The binder covers a surface of an N-acetyltransferase domain-containing protein where loops, helices and strands present many acidic side chains, interspersed with arginines and aromatic rings.

Target: MIYAGDLTMRALTPNDTTHLVKWLSDERVLAYYEGRDRPHDESLVQQSFFPEDDGETRCLILHADKPIGYAQFYPLDAPEKQRYGYAKDDVVYGMDQFIGEPAYWNRGIGTQLVTAILHYLQTEKRAQKVAIDPQAWNERALRCYEKCGFRKVKELPLHEWHEGSMCDCWLMEWIAPAD

Starting antibody Fv: VH: QVQLVQSGAEVKKPGSSVKVSCKASGGTKDFGYISWVRQAPGQGLEWMGWIVPLFSITNYAQKFQGRVIITADESSNTAYMELNSLKSEDTAVYYCAKMFIDSPTRSSRGYHFAFDIWGQGTMVTVSS VL: DIVLTQTPLSLPVSLGDQASISCRSSQSLLDPDGFSDFHWYLQKPGQSPKLLIYKASKRASGVPDRFSGSGSGTDFTLKISRVEAEDLGVYFCSQSDRLMKATFGAGTKLELK

In silico complex, binder last:
């Protein structure tokens, strides 16, 4: 469980399915996550968010006990490290998140979430680096990650499928402070 | 469960066009990606192209580029495949298929696609 | 373009036999995530094709465990441990790339001797 002010991140459970169906059926959310051509029903949520153990930690985000979004983080495996240019022995985590309630957008909550996850990964998982791959068109996400201390390190051309085409992404990296 | 129901068999003359419909029913409104695949009598499967109905984005196999037009009508959950300038070698069963997207929650794992739901097929016979 | 070569094209069997079907790709189908963009379909007589195995080794819903897929990169194998009458038909290998372009092998007809 991760805490930051009024925010709580707890393990995702199958009882949370209805929240994910709601959020991933809202075109405003889908435009920035998964795509508007891929609304989720219960079956797709179960398939995508409750697979066999794949090494991912999946969390529900609550603001003052109200479910508002989703977060995930995971250690990169060897193929992922090779793709991003990391050494085999580097301890690198990936992460992603969304706020599923648009009323909570543009309130600094995104920055709070990312900062809390980075602190947790540094202290509890001993992550040396955190790598993310946001789509290059998503300037709001890029600015949010830059405010949190991520830097663009290289382009990932035609990296991620989104709304009918392969999109360019940025590899962005956060390096854990030595102190 | 989503089902794909196609229009009935057609007999066409060489040089004409055919338009086959594929309607999604019995499931969610998520029409998803629709591919068209044909099978000539006694032959294998040949992919023709796909559409993303929401955005009308299409991709055609090079063999059919310029002769095939794939469209969709979101309001009726129906995709269409039109094949122009028909020849006798276009005699085939034409299938629509829904794309299953194996898209994990993280893009660093990659994306995989397969055809998990198929229509019943539409026989198109091109004869003089 | 990617070419998939299936062998054999015809496989006569008796019920209860083990069967093995091969497919070779002209290019590696290995994705950076360690899985291959490779699938198996079964078309029973008079029916539409049905997804049998995806990502080389994962059985589709409802597929009996007597079916197993293996292989990576360029060489793939489908095995049936004990052939049943309902397994007869034509088996197609397929690939789909990241642009969702697909190709199919020529098919292997599994038929009674």
């Amino acid at each position: 469980m991760i805490y930051a002010g009024d925010l709580t991140m707890r393990a995702l459970t199958p009882n949370d399915t209805t929240h994910l169906v709601k959020w991933l059926s809202d075109e405003r959310v889908l435009a920035y996550y998964e795509g508007r051509d891929r609304p989720h029903d219960e079956s797709l949520v179960q398939q995508s968010f409750f697979p066999e153990d794949d090494g991912e930690t999946r969390c529900l985000i609550l603001h003052a006990d109200k479910p508002i979004g989703y977060a995930q983080f995971y250690p990169l495996d060897a193929p992922e490290k090779q793709r991003y240019g990391y050494a085999k022995d580097d301890v690198v985590y990936g992460m992603d998140q969304f706020i599923g309630e648009p009323a909570y957008w543009n309130r600094g909550i995104g920055t709070q979430l990312v900062t809390a996850i980075l602190h947790y990964l540094q202290t509890e998982k001993r992550a040396q680096k955190v790598a993310i791959d946001p789509q290059a068109w998503n300037e709001r996400a890029l600015r949010c990650y830059e405010k949190c201390g991520f830097r663009k390190v290289k382009e990932l051309p035609l990296h991620e499928w989104h709304e009918g085409s392969m999109c360019d992404c940025w590899l962005m990296e956060w390096i854990a402070p030595a102190d | 469960q989503v089902q794909l129901v196609q229009s009935g068999a057609e007999v066409k003359k060489p040089g004409s066009s055919v338009k086959v419909s594929c309607k999604a029913s019995g499931g969610t409104k998520d029409f998803g990606y629709i591919s068209w695949v044909r099978q000539a009598p006694g032959q294998g499967l040949e992919w023709m192209g796909w559409i993303v109905p929401l955005f009308s984005i299409t991709n055609y196999a090079q063999k059919f580029q310029g002769r095939v037009i794939i469209t969709a009508d979101e309001s009726s959950n129906t995709a269409y495949m039109e094949l122009n300038s028909l020849k006798s070698e276009d005699t085939a069963v034409y299938y629509c298929a829904k794309m299953f997207i194996d898209s994990p929650t993280r893009s660093s794992r990659g994306y995989h696609f397969a055809f998990d739901i198929w229509g019943q097929g539409t026989m198109v016979t091109v004869s003089s | 373009d990617i070419v998939l070569t299936q062998t054999p094209l015809s496989l006569p069997v008796s019920l209860g036999d083990q069967a093995s079907i091969s497919c070779r790709s002209s290019q590696s189908l290995l994705d950076p995530d360690g899985f291959s963009d490779f699938h198996w379909y079964l078309q029973k007589p008079g029916q539409s094709p049905k997804l049998l195995i995806y990502k080389a080794s994962k059985r589709a819903s409802g597929v009996p465990d007597r079916f197993s897929g293996s292989g990576s990169g360029t060489d793939f194998t489908l095995k049936i441990s004990r052939v049943e009458a309902e397994d007869l038909g034509v088996y197609f290998c397929s690939q789909s790339d990241r642009l969702m372009k697909a190709t199919f092998g020529a098919g292997t007809k599994l038929e009674l001797k």

Residues are numbered sequentially along each chain. All structures are predicted, and each effect comes from comparing computed interfaces rather than from measurement. The parent is the best design so far.

Problem. What does heavy-chain Ile57Lys + Asp102Pro + Thr105Arg do to the starting design?

Solution. The variant scores above it and becomes the parent. Heavy-chain Arg105 keeps threonine's contacts with target Phe49 and Gln72 and adds a salt bridge to Glu34, which may offset its proximity to two target arginines. Heavy-chain Lys57 gains a hydrogen bond to target Ser165. Heavy-chain Pro102 only grazes the target but may stiffen its loop, where the next two residues now meet target Glu34.

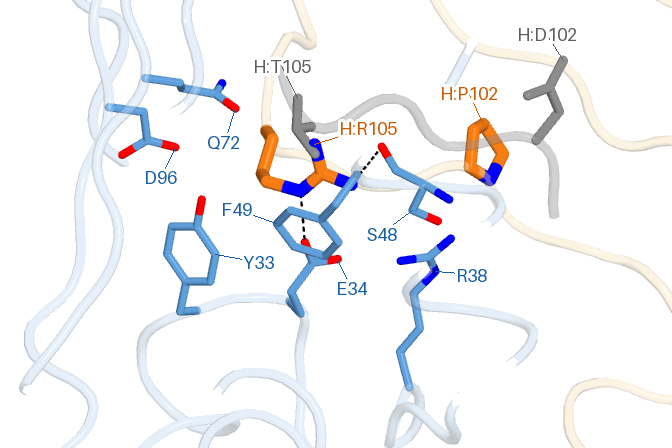
Heavy-chain Thr105Arg and Asp102Pro near target Glu34, Arg38 and Phe49, with old side chains gray, new ones orange and target residues blue. Dashes in these pictures mark polar contacts in a single prediction; the discussion ignores those that don't recur across predictions.

Problem. How does heavy-chain Asp30Arg + light-chain Asp33Tyr fare?

Solution. It is predicted to be neutral, so the parent stays. The arginine forms a salt bridge with target Glu27, while the tyrosine gives up one with target Arg83 and finds no lasting partner. Gain and loss may cancel.

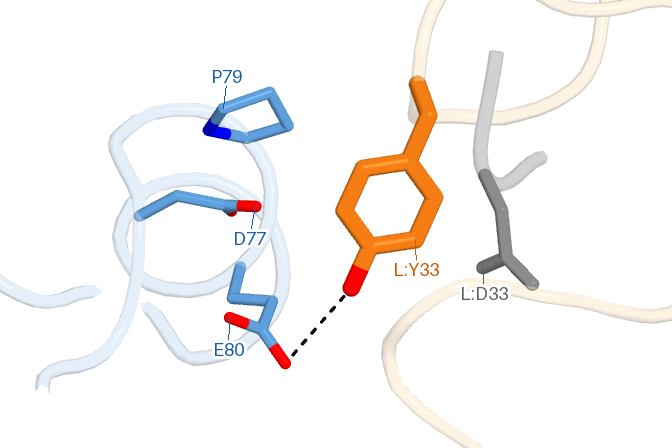
Light-chain Asp33Tyr with target Asp77, Pro79 and Glu80, the parent overlaid on the new pose.

Problem. What about heavy-chain Val52Asn + Leu54Ile + Phe100Asp + light-chain Asp33Tyr?

Solution. This is a better predicted binder, and all four substitutions carry forward. Light-chain Tyr33 now rests against target Arg83 and Leu156 and hydrogen-bonds to His159. Heavy-chain Asn52 gives target Asp37 a hydrogen bond that valine cannot. Heavy-chain Ile54 keeps target Asp37 but loses Arg36, and heavy-chain position 100 has no stable contact either way. The new polar contacts plausibly help, though neither is tested alone.

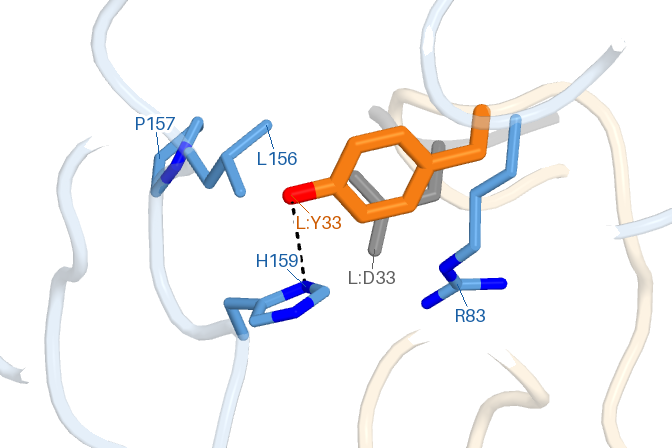
Light-chain Asp33Tyr with target Arg83, Leu156 and His159, the parent overlaid on the new pose.

Problem. What follows from heavy-chain Pro102Phe + Ser108Thr + Phe113Ile + light-chain Tyr33Leu?

Solution. The variant scores far below the parent. It cannot be placed reliably on the target, so only the old contacts offer clues: heavy-chain Ser108 hydrogen-bonds to target Glu80, heavy-chain Phe113 lies against target Trp161, and light-chain Tyr33 makes a hydrogen bond unavailable to leucine. Disturbing any could be costly.

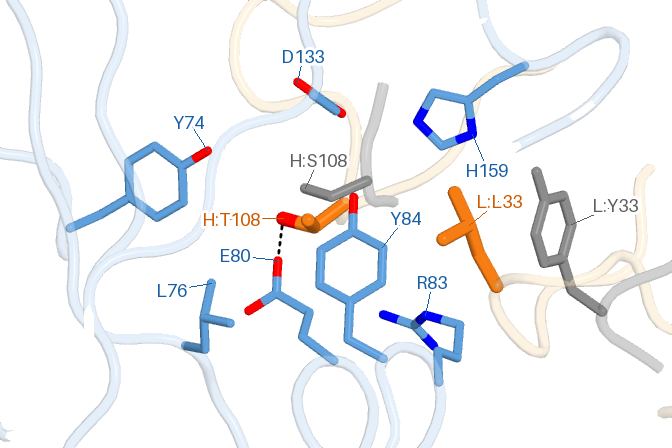
Heavy-chain Ser108Thr and light-chain Tyr33Leu with target Glu80, Arg83, Tyr84 and His159.

Problem. How does heavy-chain Gly27Lys + Ile101Tyr + Ser107Asn + Tyr111His compare?

Solution. The predicted effect is negative. Heavy-chain Asn107 loses serine's hydrogen bond to target Glu160, and the smaller heavy-chain His111 loses tyrosine's hold on target Glu160 and Trp161. These losses seem to outweigh heavy-chain Tyr101 reaching target Arg38. The lysine finds no partner.

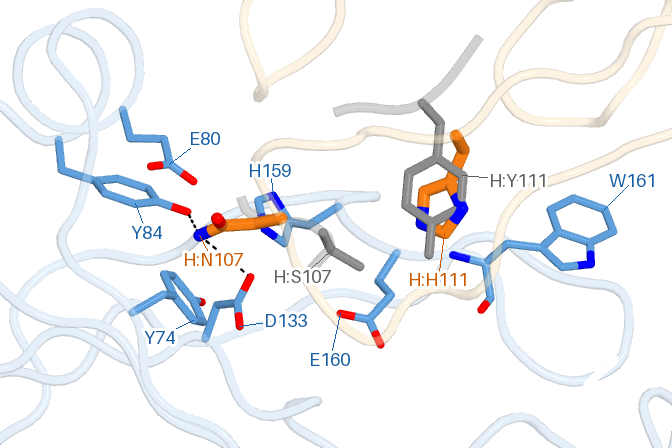
Heavy-chain Ser107Asn and Tyr111His with target His159, Glu160 and Trp161.

Problem. What is the effect of heavy-chain Lys29His + Met99Asn + light-chain Arg98Lys?

Solution. The set is expected to enhance affinity and is kept. Light-chain Lys98 trades arginine's hydrogen bonds to the target backbone at Pro157 and Leu158 for contact with Met166, while still touching Leu158. Heavy-chain His29 lets go of target Pro39 and Asp41, and heavy-chain position 99 engages nothing on the target. The contacts do not readily explain the gain.

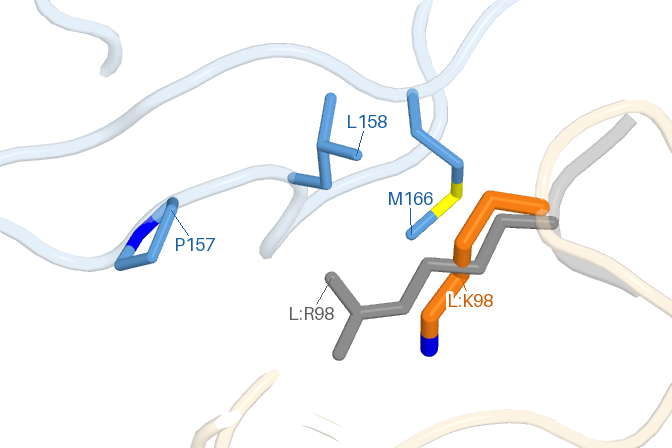
Light-chain Arg98Lys with target Pro157, Leu158 and Met166.

Problem. Where does heavy-chain Thr28Asn + Ile54Asp rank?

Solution. It scores above the parent and replaces it. Where threonine only brushes target Asp41, the asparagine meets target Ser43 and hydrogen-bonds to Gln47, a natural amide pairing. Heavy-chain position 54 shifts from target Asp37 to Pro39, while heavy-chain Tyr33 and Asn52 gain contacts with target Asp37. Either substitution could be responsible.

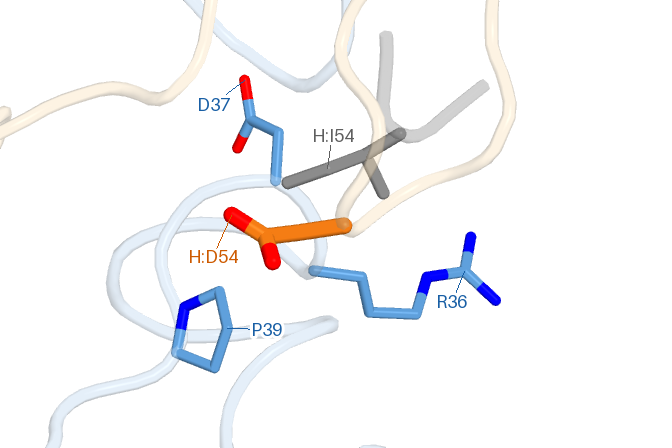
Heavy-chain Ile54Asp with target Arg36, Asp37 and Pro39.

Problem. What happens with heavy-chain Asp30Phe + light-chain Tyr33Met?

Solution. The pair is predicted to be strongly deleterious. Both new side chains touch the target, but heavy-chain position 30 loses its salt bridge to target Arg38, and light-chain position 33 its hydrogen bond to the backbone of target Pro157. Nonpolar contact appears a poor replacement here.

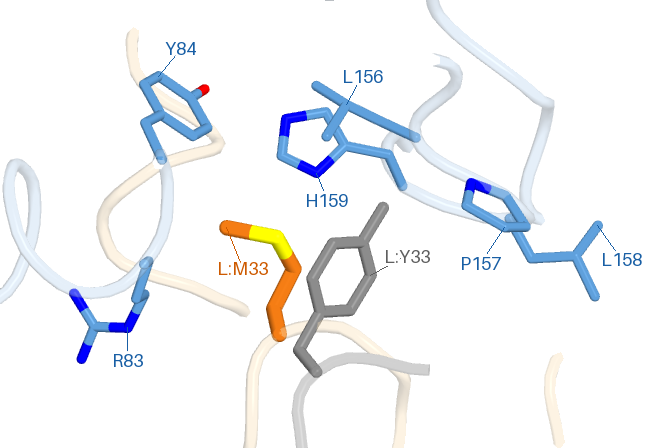
Light-chain Tyr33Met with target Arg83, Tyr84, Pro157 and His159.

Problem. What if heavy-chain Arg105Thr + light-chain Tyr33Asp restores two starting residues?

Solution. The result is a much poorer predicted binder. The short, uncharged threonine loses the salt bridge to target Glu34 and the contact with Phe49. The aspartate touches target Arg83 and hydrogen-bonds to His159, but leaves Leu156 and Pro157. At least one of the larger side chains seems important.

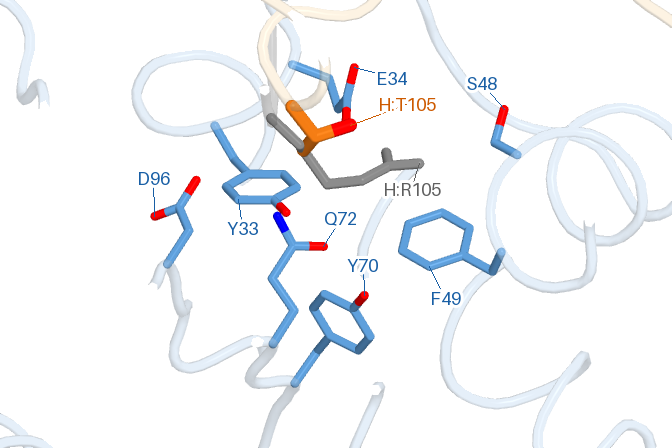
Heavy-chain Arg105Thr with target Glu34, Phe49 and Gln72.

Problem. How does heavy-chain Asp30Glu + Tyr33Asn + Phe55Met + Pro104Ile perform?

Solution. It scores far below the parent. Heavy-chain Glu30 keeps the charge yet loses the bridge to target Arg38, suggesting that length matters. Heavy-chain Asn33 forfeits tyrosine's hydrogen bonds to target Asp37, Trp161 and Gly164. The methionine and isoleucine retain their predecessors' partners, making them less obvious causes.

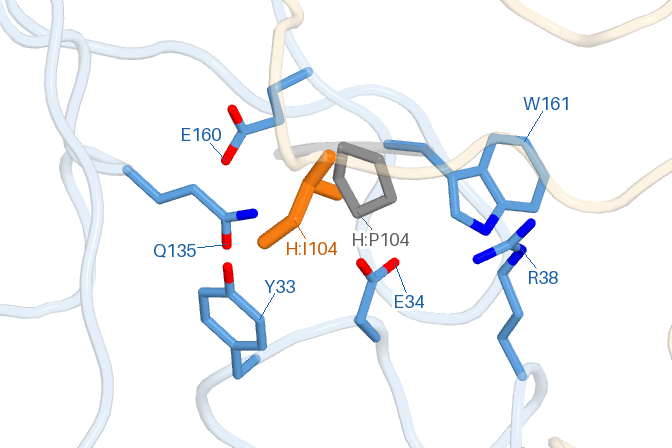
Heavy-chain Pro104Ile with target Tyr33, Glu34 and Glu160.

Problem. What does heavy-chain Pro53Ser + Arg105Lys do?

Solution. It is expected to reduce affinity sharply. Lysine still lies against target Glu34 and Phe49 but makes no salt bridge, so arginine's broad guanidinium group may matter beyond its charge. Heavy-chain position 53 stays off the target, yet removing proline may loosen its loop, as heavy-chain Asn52 and Lys57 each lose a contact.

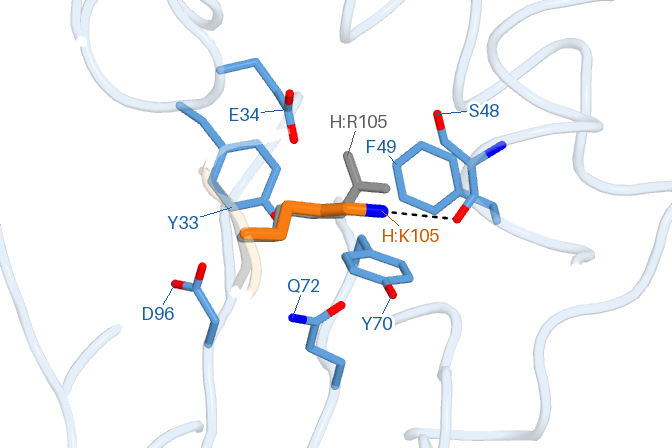
Heavy-chain Arg105Lys with target Tyr33, Glu34, Phe49 and Gln72.

Problem. What comes of heavy-chain Pro104Leu + Ser108Asp + light-chain Leu99Thr?

Solution. The predicted effect is strongly negative, and the modelled complex is too uncertain to interpret. In the parent, the proline touches target Glu34 and Glu160, the leucine touches target Ser165, and the serine hydrogen-bonds to target Glu80. An aspartate there might repel Glu80.

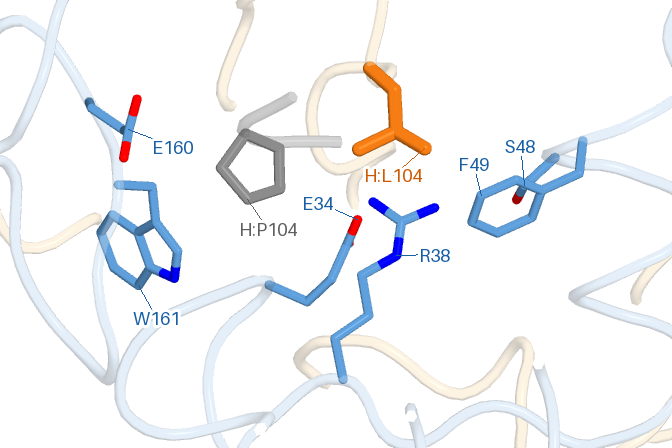
Heavy-chain Pro104Leu with target Glu34 and Glu160, the variant overlaid on the parent's pose.

Problem. How does heavy-chain Asp30Arg + Pro102Tyr compare?

Solution. It is a poorer predicted binder. Arginine reaches target Pro39 and Asp41 but sacrifices the bridge to Arg38, and the tyrosine makes no lasting contact. When Asp30Arg appears in the earlier neutral variant, that parent has no such bridge to lose, which may explain the difference.

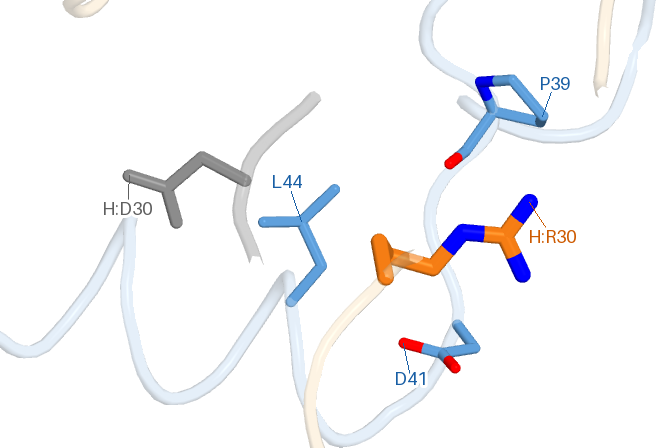
Heavy-chain Asp30Arg with target Pro39, Asp41 and Leu44, the parent overlaid on the new pose.

Problem. What about heavy-chain Asn28Asp + Gly32Ala + Arg106Lys + light-chain Tyr33Thr?

Solution. The variant is predicted to be highly deleterious, with no dependable binding arrangement. In the parent, heavy-chain Arg106 bridges target Glu56 and Glu80, which lysine may struggle to do. The hydrogen bonds of heavy-chain Asn28 and light-chain Tyr33 are also at risk, so the cause remains open.

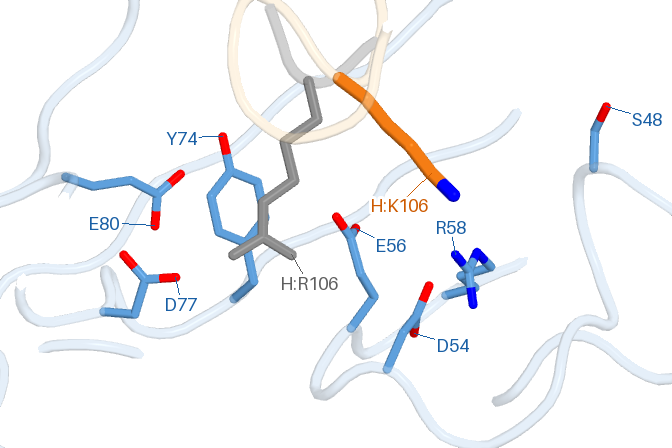
Heavy-chain Arg106Lys with target Glu56, Tyr74 and Glu80.

Problem. Where does heavy-chain Phe31Ile + light-chain Lys98Trp + Met100Phe rank?

Solution. It scores below the parent. Light-chain Trp98 touches target Ser165 but loses Leu158 and the backbone hydrogen bond with Met166, while light-chain Phe100 loses target Trp161. Bulky rings may fit here less well than flexible chains. Heavy-chain position 31 has no stable target contact in either design.

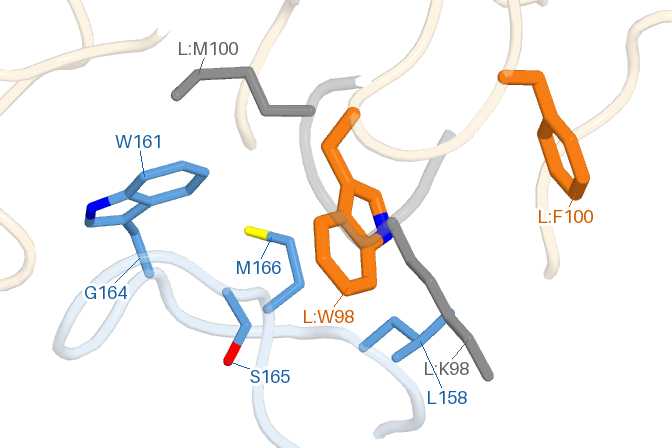
Light-chain Lys98Trp and Met100Phe with target Leu158, Trp161 and Met166.

The best design is the parent established by heavy-chain Thr28Asn + Ile54Asp, a far better predicted binder than the start. It carries heavy-chain Thr28Asn + Lys29His + Val52Asn + Leu54Asp + Ile57Lys + Met99Asn + Phe100Asp + Asp102Pro + Thr105Arg and light-chain Asp33Tyr + Arg98Lys.

Final design: VH: QVQLVQSGAEVKKPGSSVKVSCKASGGNHDFGYISWVRQAPGQGLEWMGWINPDFSKTNYAQKFQGRVIITADESSNTAYMELNSLKSEDTAVYYCAKNDIPSPRRSSRGYHFAFDIWGQGTMVTVSS VL: DIVLTQTPLSLPVSLGDQASISCRSSQSLLDPYGFSDFHWYLQKPGQSPKLLIYKASKRASGVPDRFSGSGSGTDFTLKISRVEAEDLGVYFCSQSDKLMKATFGAGTKLELK

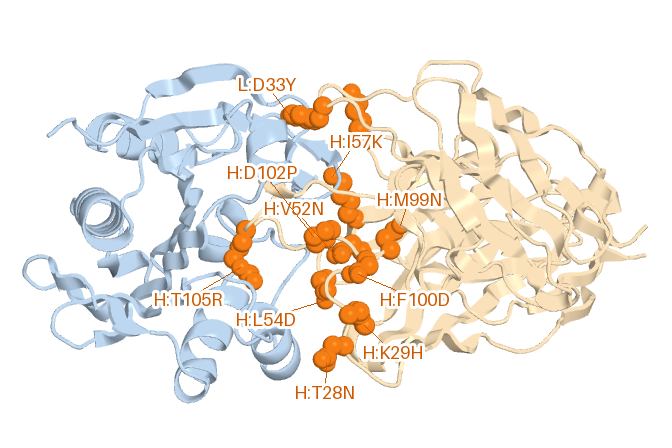
The final complex, with the target pale blue, the binder pale orange and side chains differing from the start as orange spheres.

Because substitutions always come in groups, preferences at single positions are inferences. The predictions favor a third heavy-chain binding loop that meets the target's acids with arginines and small hydroxyls: Arg105 and Ser103 at target Glu34, Arg106 at target Glu56 and Glu80, Arg109 at target Asp77, Ser107 at target Glu160, and Ser108 at target Glu80. They favor aromatic heavy-chain Tyr33, Tyr111 and Phe113 around target Trp161, and short polar heavy-chain Asn28, Asp30 and Asn52 facing target Gln47, Arg38 and Asp37, respectively. Light-chain Tyr33 suits target Arg83 and Pro157, while flexible light-chain Lys98 and Met100 suit target Met166 and Trp161. The predictions disfavor variants that break these salt bridges, even with charge conserved, exchange hydrogen bonds for nonpolar bulk, shrink the contacting aromatics or replace the prolines in the heavy-chain binding loops.